The binding site considered here posed a problem of mixed character. Acidic and basic side chains lay close together around an exposed strand, flanked by helices and by loops carrying proline and tyrosine. A binder therefore had to pair its charges with the right partners, avoid like charges, and still bury enough nonpolar surface to hold on. The target was the NADPH-dependent FMN reductase-like domain-containing protein, and the binder was a nanobody, a single antibody domain that reaches its target mainly through three loops, CDR1 to CDR3. Every structure and outcome below was computed by a structure prediction model; none was measured in an assay. Residues are numbered sequentially along each chain.

Target sequence: MAQLSALALVCTLSPSPTPSSSETMARHVLAELEKHDVRTSSVRVVDYDVAPGVATDMGGGDQWPELRRQVLAADVVVIASPIWLGHPASVTQRVLERLNAESSETDDQGRPILYGKVGLVAVVGNEDGAHKVTADVMQGLNDVGFTLPAQGGTYWVGEAMQKVDYQDLEGIPEIVATTTANAARNAAHLARTLREVEYPAP

Starting nanobody: DVQLVESGGGLVQPGGSLRLSCAASESFTGIYDMAWYRQGPGEQRELVAVILIFDRSLYADSVKGRFTISRDNAKNMVYLLMSNLRPEDTAVYYCNRRFTGPWGQGTQVTVSS

The predicted pose of the binder on its target:
């Protein structure tokens, strides 16, 4: 059996190498996945020119096809998003819109191409809205074919009014470490299960 | 698993140059964004440079203009050419795809007179 793989799509608004709390949280999720023999990688989405649209390739210098290649190669996809104005970041929404093109793509047995992939959501911010962002992202992932594990979200929303960012913490807060470990364990279990017993062909 | 081995570190005087190498055990460097990180004494590991699939390179402000990341995908190699080295560049340098995963031993760079 080939080793499982996971890809984090880091949906922070600033390009590398600007520090990012979303990248830091994604790193913690990927580290937990590695404990379950999952090979990991990540992409900071804004480092690529991702055009708006709902096709697999929008042409004209669109670099989504490269990110698409990495998504299709992964068994687990982690969407790491900041909270802005109570919503997922615009980059997060862009990724969901680009993934929508996969709704009409199938494998050689006619199954939607994203079937069998597991989605995880990691949310970070300095304001409320983590469950709303999680729900929006989970619904979008599920609509395009991802399977969501039990407790498949982790988040940190700071200590209100204190302007401390997740990336600046000296360690992982205990509750975040617990929810992250649970999400990773369940995602690895589910991804392995779906590789062994695939969704039926239509 | 892919193994990544860093080399090319050493002791160098301020203003000097070094070329770090990162060898992958199999085809690896052309299918991920590849990065160099460094960790100074008592510090956290920090991103120094990243090279994207389309060979766009991005650098930390502290090294911009002095360091150049490159790769040779046919040889499964990633490089970091470091010029005009400063004592602040003293660190263990690590190569990997973007962060997590087993970190290798790295290669020590020491900039001292």
């Amino acid at each position: 059996m080939a080793q499982l793989s996971a890809l984090a799509l880091v949906c922070t608004l600033s390009p590398s190498p600007t520090p990012s709390s979303s990248e830091t949280m994604a790193r913690h999720v990927l580290a937990e996945l590695e404990k379950h023999d999952v090979r990991t990688s990540s992409v900071r989405v804004v480092d690529y020119d991702v055009a708006p649209g709902v096709a697999t390739d929008m042409g004209g210098g669109d670099q989504w096809p490269e990110l698409r290649r990495q998504v299709l190669a992964a068994d687990v996809v982690v969407i790491a998003s900041p909270i802005w104005l109570g919503h997922p970041a615009s980059v997060t929404q862009r990724v969901l819109e680009r993934l929508n093109a996969e709704s009409s793509e199938t494998d050689d047995q006619g199954r939607p191409i994203l079937y069998g992939k597991v989605g995880l959501v990691a949310v970070v911010g300095n304001e409320d809205g983590a469950h709303k962002v999680t729900a929006d992202v989970m619904q979008g992932l599920n609509d395009v074919g991802f399977t969501l594990p039990a407790q498949g979200g982790t988040y940190w929303v700071g200590e209100a009014m204190q302007k401390v960012d997740y990336q600046d913490l000296e360690g992982i807060p205990e509750i975040v470490a617990t929810t992250t470990a649970n999400a990773a364990r369940n995602a690895a279990h589910l991804a392995r299960t779906l590789r062994e017993v695939e969704y039926p062909a239509p | 698993d892919v193994q990544l081995v860093e080399s090319g570190g050493g002791l160098v005087q301020p203003g000097g140059s070094l070329r770090l190498s990162c060898a992958a055990s199999e085809s690896f460097t052309g299918i991920y964004d590849m990065a160099w990180y460094r960790q100074g004494p008592g510090e956290q590991r920090e991103l120094v440079a990243v090279i994207l699939i389309f060979d766009r390179s991005l650098y930390a402000d502290s090294v911009k203009g002095r360091f150049t990341i490159s790769r040779d995908n046919a040889k499964n190699m990633v490089y970091l050419l470091m010029s005009n080295l400063r004592p602040e560049d003293t660190a263990v340098y690590y190569c990997n795809r973007r962060f997590t995963g087993p970190w290798g031993q790295g290669t020590q760079v020491t900039v001292s007179s």

In the starting model, CDR3 of the binder ran along target strand residues Arg39 to Arg44 and reached the helix residues Glu23, Arg27 and Glu34. CDR2 covered Asp47, Tyr48 and Glu66, while CDR1 touched Ser41, Tyr48 and Arg69. This design was the first current lead.

### Round 1: Tyr59Gln and Arg98His

Two binder residues were changed. Tyr59, in CDR2, made only marginal contact with target Pro17. Arg98, in CDR3, formed salt bridges with Glu23 and Asp47 and hydrogen bonds with Ser16 and, through its backbone, Ser42. Against the current lead, the double variant was predicted to lose heavily on affinity, and the lead stood. His98 kept hydrogen bonds to Ser16, Glu23 and Ser42 but no longer reached Asp47. Losing arginine's charge and length probably contributed, although the two changes were not separated.

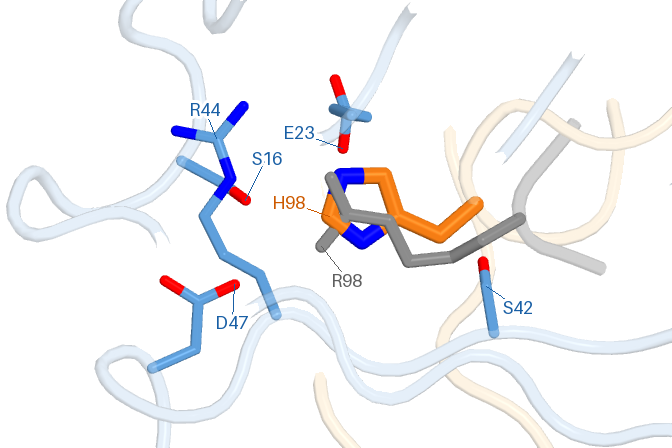
Arg98His, with the old side chain in gray, the new one in orange and target residues Ser16, Glu23, Ser42, Arg44 and Asp47 in blue. In every panel, a dashed line is a polar contact in that particular model; the discussion ignores those that don't recur across predictions.

### Round 2: Asp33Val and Leu52Ile

Asp33, in CDR1, hydrogen-bonded to target Tyr48 and packed against it. Leu52, in CDR2, packed on Asp47 and Tyr48. With both changes, the binder was predicted to grip the target much worse, so neither was kept. The model gave no reliable placement for the variant, and new contacts could not be read. Valine cannot replace the hydrogen bond of Asp33, a plausible cause, but the share due to Leu52Ile remained unknown.

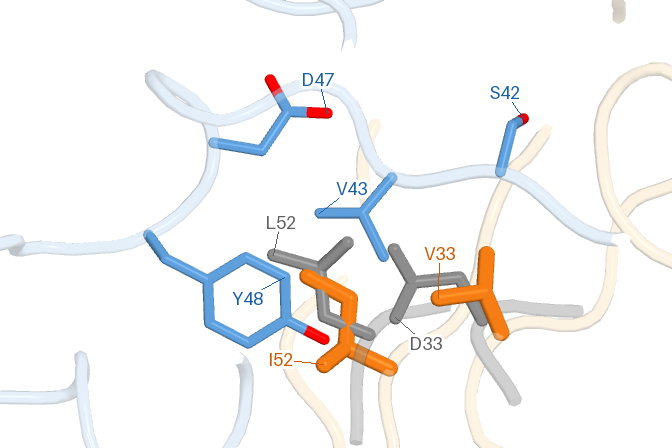
Asp33Val and Leu52Ile laid onto the earlier design's pose, near target residues Ser42, Val43, Asp47 and Tyr48.

### Round 3: Arg98Ser

Arg98 was changed again, this time alone and to a short, uncharged residue. Its salt bridges to Glu23 and Asp47 and its hydrogen bonds to Ser16 and Ser42 were all at stake. The Arg98Ser variant was set against the current lead, and its predicted binding was far inferior; the lead stood. Ser98 retained only a hydrogen bond to Ser42. The likely reason was the loss of a positive charge between two target acids.

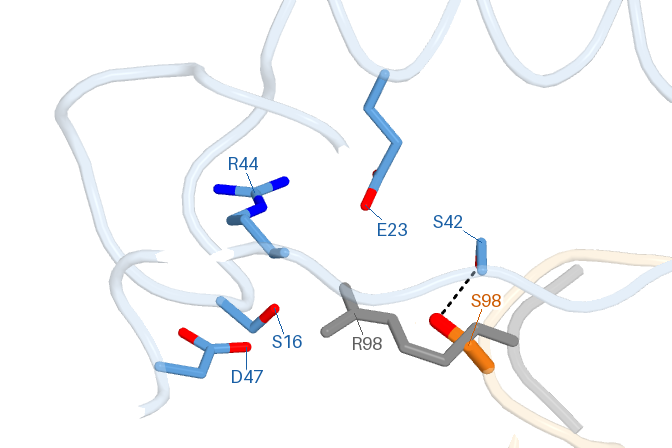
Arg98Ser, with target residues Ser16, Glu23, Ser42, Arg44 and Asp47.

### Round 4: Phe99Tyr

Phe99, in CDR3, packed on target Arg27 and Ser42. The change added a hydroxyl group to its ring. Against the current lead, the Phe99Tyr variant was predicted to tie on affinity, and it was not carried forward. Tyr99 packed on Glu23 and Arg27 but left Ser42. The aromatic ring was preserved, which may be why little changed.

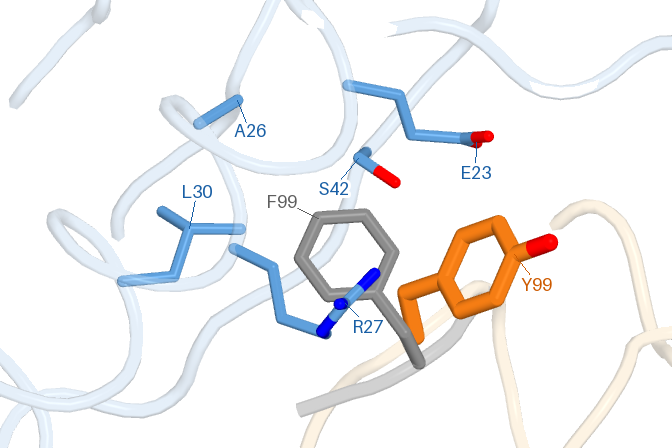
Phe99Tyr, with target residues Glu23, Ala26, Arg27, Leu30 and Ser42.

### Round 5: Tyr32Phe

Tyr32, in CDR1, packed on target Ser41. Here the change removed a hydroxyl group and kept the ring. With Tyr32Phe, the binder was predicted to grip the target about as well as before, and the lead was retained. Phe32 still packed on Ser41, and the binder's Thr100 came to rest on the same residue. The ring, rather than the hydroxyl, seemed to supply most of what this position offered in that design.

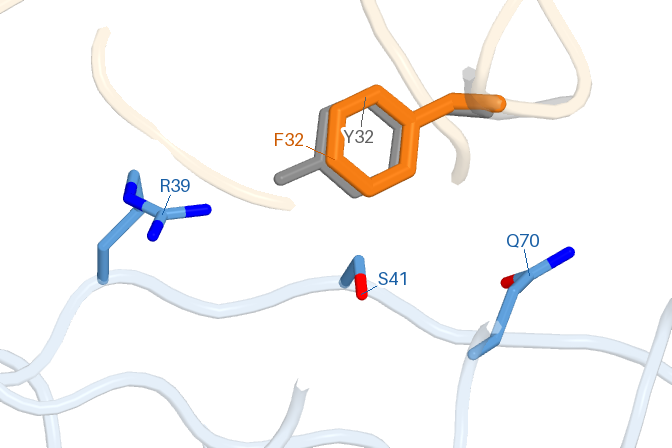
Tyr32Phe, with target residues Arg39, Ser41 and Gln70.

### Round 6: Ile53Tyr

Ile53, in CDR2, packed on target Glu66, and its backbone hydrogen-bonded to Tyr48. The change brought in a much larger aromatic side chain. The Ile53Tyr variant was set against the current lead, and its predicted binding was inferior; the lead stood. Tyr53 kept both contacts and added packing on Tyr48, while Gly101 of the binder lost its backbone hydrogen bond to Glu34. These contacts did not clearly explain the result, though the added bulk may have carried a cost.

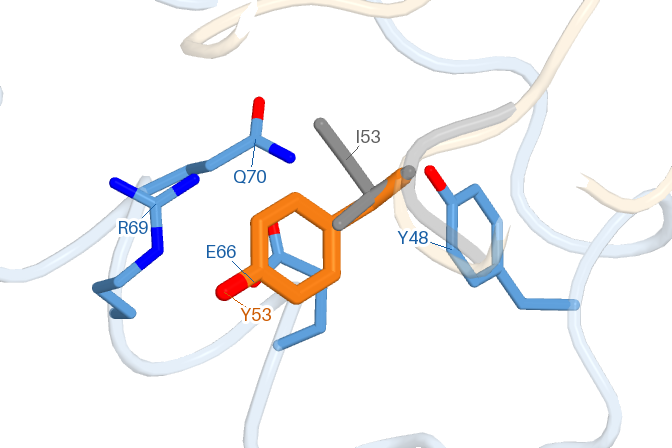
Ile53Tyr, with target residues Tyr48, Glu66, Arg69 and Gln70.

### Round 7: Phe99Ile

Phe99, still packed on target Arg27 and Ser42, was next changed to a branched aliphatic residue. Against the current lead, the Phe99Ile variant was predicted to tie on affinity, and it was set aside. Ile99 touched Arg27, Leu30, Ser41 and Ser42, but the Gly101 backbone bond to Glu34 disappeared. Wider nonpolar contact may have offset the loss of the ring.

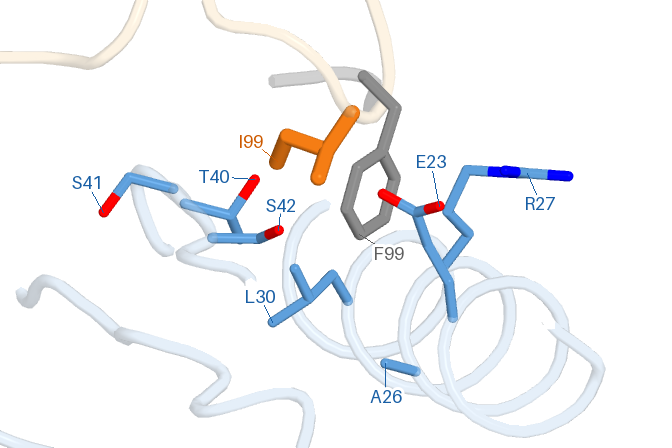
Phe99Ile, with target residues Glu23, Ala26, Arg27, Leu30, Thr40, Ser41 and Ser42.

### Round 8: Arg98Lys

This change at Arg98 kept the positive charge but replaced arginine's broad, flat end group with a single amine. The arginine had bridged Glu23 and Asp47 and bonded to Ser16 and Ser42. With Arg98Lys, the binder was predicted to grip the target worse, and the lead stood. Lys98 held its salt bridge to Asp47 and its bond to Ser16, but lost Glu23 and the backbone bond to Ser42. One amine probably could not serve both acids as arginine had.

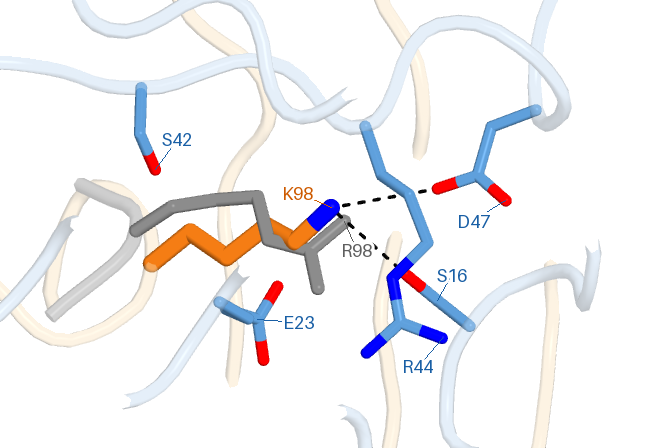
Arg98Lys, with target residues Ser16, Glu23, Ser42, Arg44 and Asp47.

### Round 9: Asp33Trp

Asp33, the CDR1 partner of target Tyr48, was changed to a large aromatic residue. The Asp33Trp variant was set against the current lead, and its predicted binding was far inferior; the lead was unchanged. Again the model could not place the variant reliably, so any new contacts stayed unknown. The loss of the small acid, together with the extra bulk, offered a reasonable explanation.

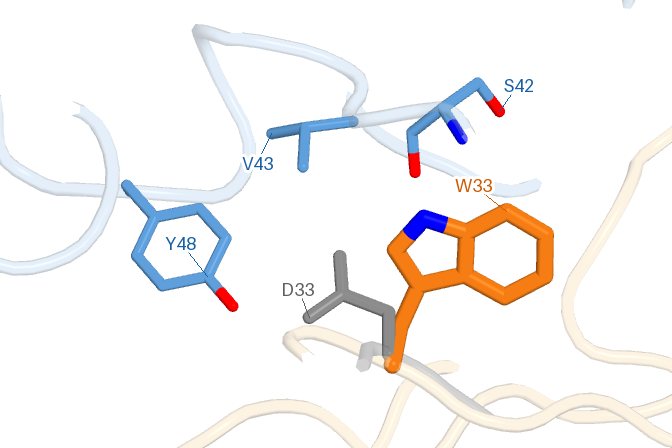
Asp33Trp laid onto the earlier design's pose, near target residues Ser42, Val43 and Tyr48.

### Round 10: Thr100Asp

Thr100, in CDR3, packed on target Arg27 and Leu30 and hydrogen-bonded to Glu34. The change introduced a negative charge. Against the current lead, the Thr100Asp variant was predicted to lose on affinity, and the lead stood. Asp100 packed only on Arg27, and the Gly101 backbone bond to Glu34 was also lost. Repulsion between Asp100 and Glu34 was the likely reason.

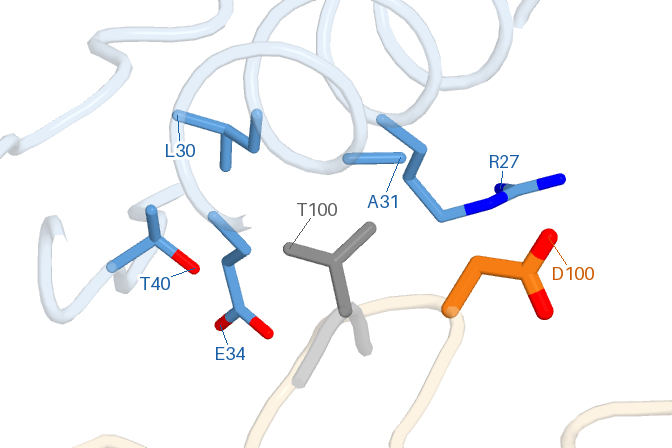
Thr100Asp, with target residues Arg27, Leu30, Ala31, Glu34 and Thr40.

### Round 11: Leu58Tyr and Phe99Trp

Leu58, in CDR2, packed on target Ser16 and Asp47, and Phe99 on Arg27 and Ser42. Both were changed together to larger aromatic residues able to hydrogen-bond. With the pair, the binder was predicted to grip the target better, and it became the current lead. Tyr58 kept its packing and added a hydrogen bond to the backbone of Asp47. Trp99 bonded to Glu23 and packed on Glu23 and Arg27, while the binder's Arg56 gained a salt bridge to Asp49. The added polar contacts may have helped, but the two changes could not be credited separately.

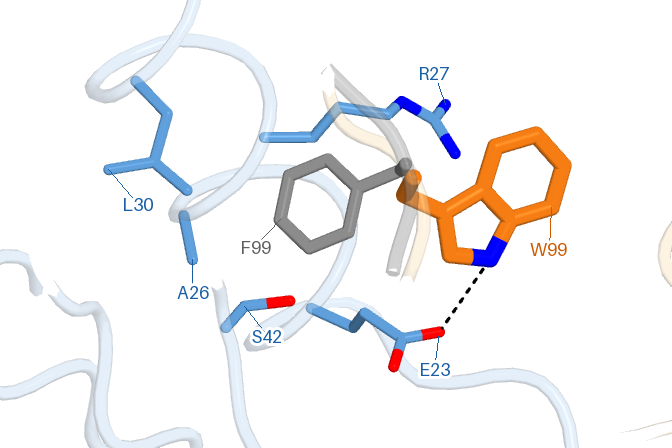
Phe99Trp, with target residues Glu23, Ala26, Arg27, Leu30 and Ser42.

### Round 12: Tyr32Asp

In the new lead, Tyr32 packed on target Ser41 and also hydrogen-bonded to Arg39. The change replaced its ring with a short acid. The Tyr32Asp variant was set against the current lead, and its predicted binding was far inferior; the lead stood. No reliable placement emerged. An acid near Arg39 might have looked favorable on charge alone, so the missing aromatic surface was the likelier cause.

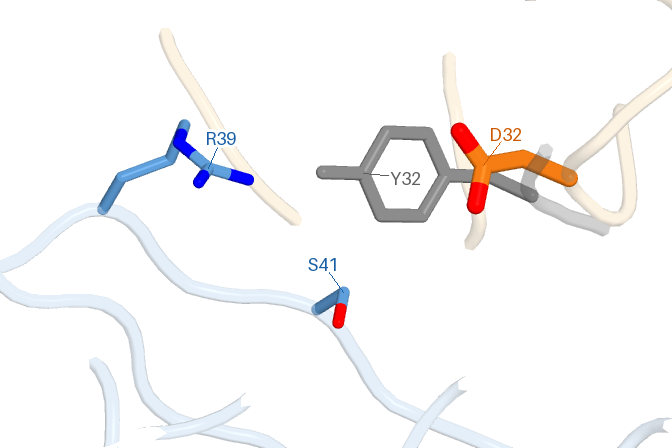
Tyr32Asp, with target residues Arg39 and Ser41.

### Round 13: Asp33Thr

Asp33, still hydrogen-bonded to and packed on target Tyr48, was changed to a small, polar, uncharged residue. Against the current lead, the Asp33Thr variant was predicted to lose heavily on affinity, and it was dropped. Once more, the model offered no trustworthy pose. Threonine can hydrogen-bond, so the result suggested that the acid itself mattered here.

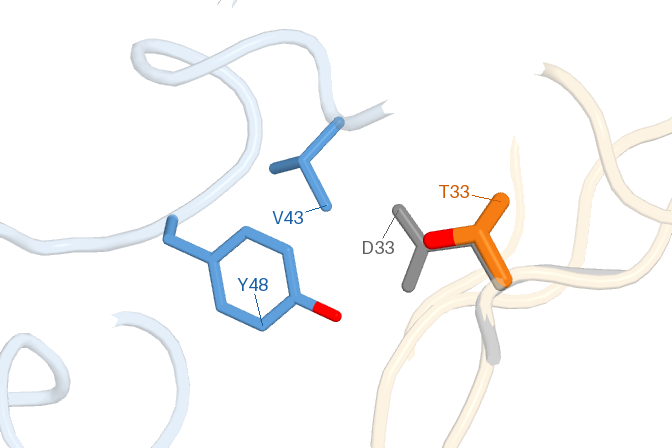
Asp33Thr laid onto the earlier design's pose, near target residues Val43 and Tyr48.

### Round 14: Phe54Ile

Phe54, in CDR2, packed on target Tyr48, Gln63 and Glu66. The change exchanged its ring for a smaller aliphatic side chain. With Phe54Ile, the binder was predicted to grip the target better, and it became the current lead. Ile54 still packed on Tyr48 and Gln63 but no longer on Glu66. With fewer contacts listed than before, the interface did not explain the gain.

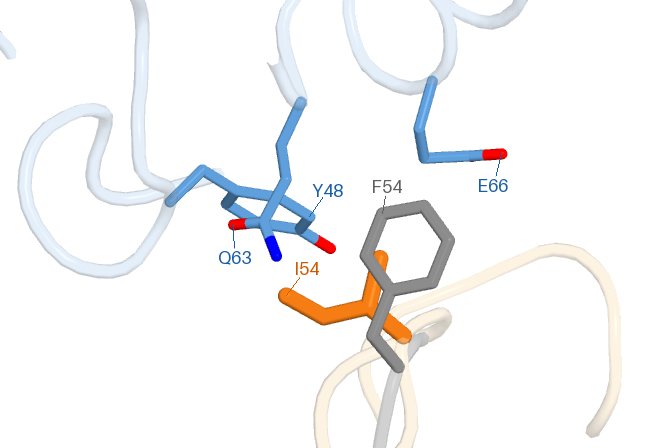
Phe54Ile, with target residues Tyr48, Gln63 and Glu66.

### Round 15: Ile53Thr

Ile53 again offered packing on target Glu66 and a backbone bond to Tyr48. This change made the side chain small and polar. The Ile53Thr variant was set against the current lead, and its predicted binding was superior; it became the new lead. Thr53 kept the earlier contacts and added side-chain hydrogen bonds to Tyr48 and Glu66. Ile54 regained its packing on Glu66, though Thr100 lost a bond to the backbone of Thr40. The new polar contacts were the probable source of the gain.

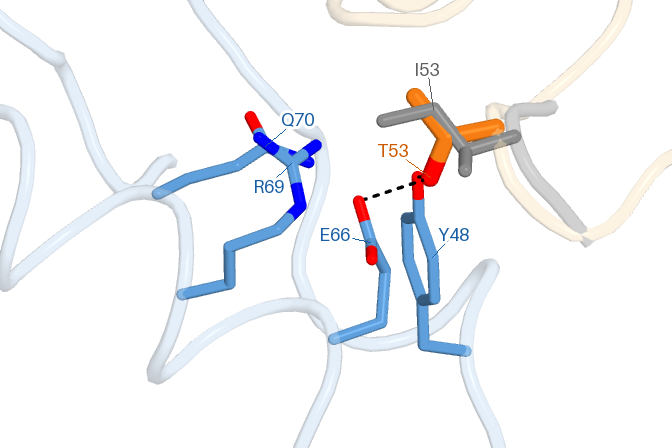
Ile53Thr, with target residues Tyr48, Glu66, Arg69 and Gln70.

### Round 16: Ile31Leu

Ile31, in CDR1, met target Arg69 through a backbone hydrogen bond. The change only rearranged its aliphatic side chain. Against the current lead, the Ile31Leu variant was predicted to tie on affinity, and the lead stood. Leu31 made the same backbone bond, which would explain the lack of effect.

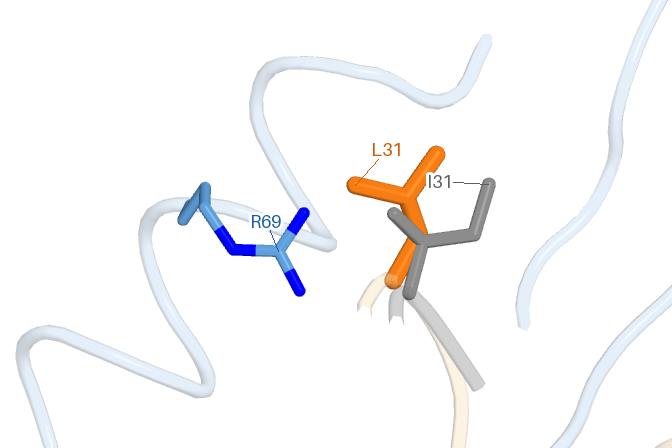
Ile31Leu, with target residue Arg69.

### Round 17: Arg98His and Gly101His

Arg98 still bridged target Glu23 and Asp47 and bonded to Ser16 and Ser42; Gly101 lay at the margin, near Glu34. Both were changed to histidine. With the pair, the binder was predicted to grip the target far worse, and the lead was kept. His98 bonded to Glu23 and Ser42 but lost Ser16 and Asp47. His101 packed on Glu34 and gained a backbone bond to it. The loss at Arg98 probably outweighed that gain, though the changes were not tested apart.

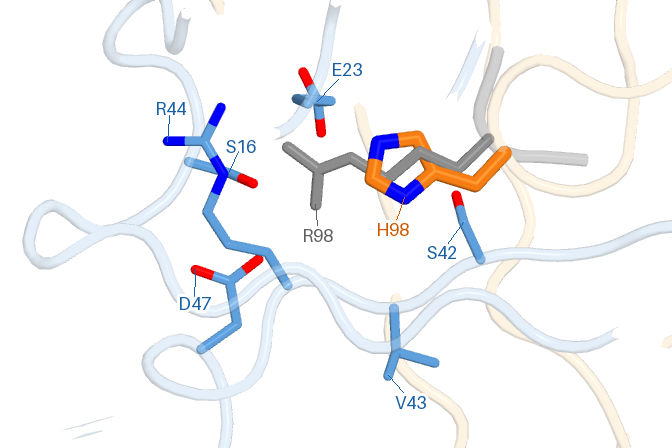
Arg98His, with target residues Ser16, Glu23, Ser42, Val43, Arg44 and Asp47.

### The final design and what the site favored

The best design overall was the lead from Round 15, carrying Leu58Tyr, Phe99Trp, Phe54Ile and Ile53Thr. Its predicted binding was far better than that of the starting nanobody.

Final nanobody: DVQLVESGGGLVQPGGSLRLSCAASESFTGIYDMAWYRQGPGEQRELVAVILTIDRSYYADSVKGRFTISRDNAKNMVYLLMSNLRPEDTAVYYCNRRWTGPWGQGTQVTVSS

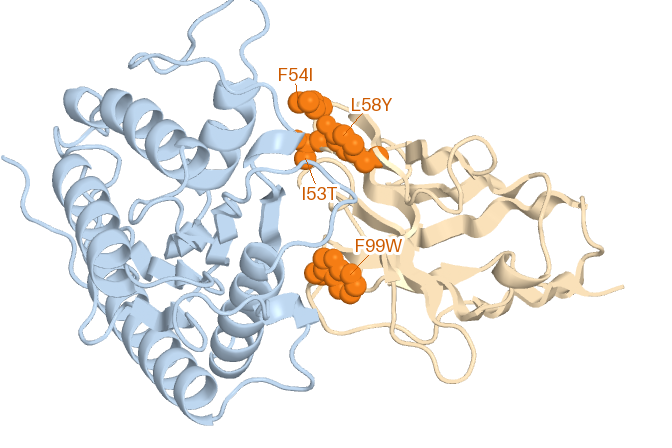
The whole final complex, with the target in pale blue, the binder in pale orange and the side chains changed from the start as orange spheres.

The predictions favored a binder that keeps arginine at position 98, between target Glu23 and Asp47. Serine and lysine each fared worse there alone, and histidine did so in two combinations. They also favored aspartate at position 33, facing Tyr48: threonine and tryptophan failed alone, and valine failed alongside a second change. At position 32 an aromatic ring was favored near Ser41, with tyrosine and phenylalanine about equal and aspartate much worse.

In CDR2, position 53 favored a small polar side chain that could reach Tyr48 and Glu66, rather than bulky tyrosine. Isoleucine was preferred to phenylalanine at position 54, for reasons the contacts left open. Tyrosine at 58 and tryptophan at 99 were favored as a pair; position 99 otherwise tolerated phenylalanine, tyrosine and isoleucine alike. Position 31 accepted either isoleucine or leucine, since its backbone made the contact.

The changes to avoid, on these predictions, were those that removed the charge of Arg98 or Asp33, stripped the ring from position 32, or placed an acid at position 100, close to Glu34. Whether any of these designs binds in practice remains unknown.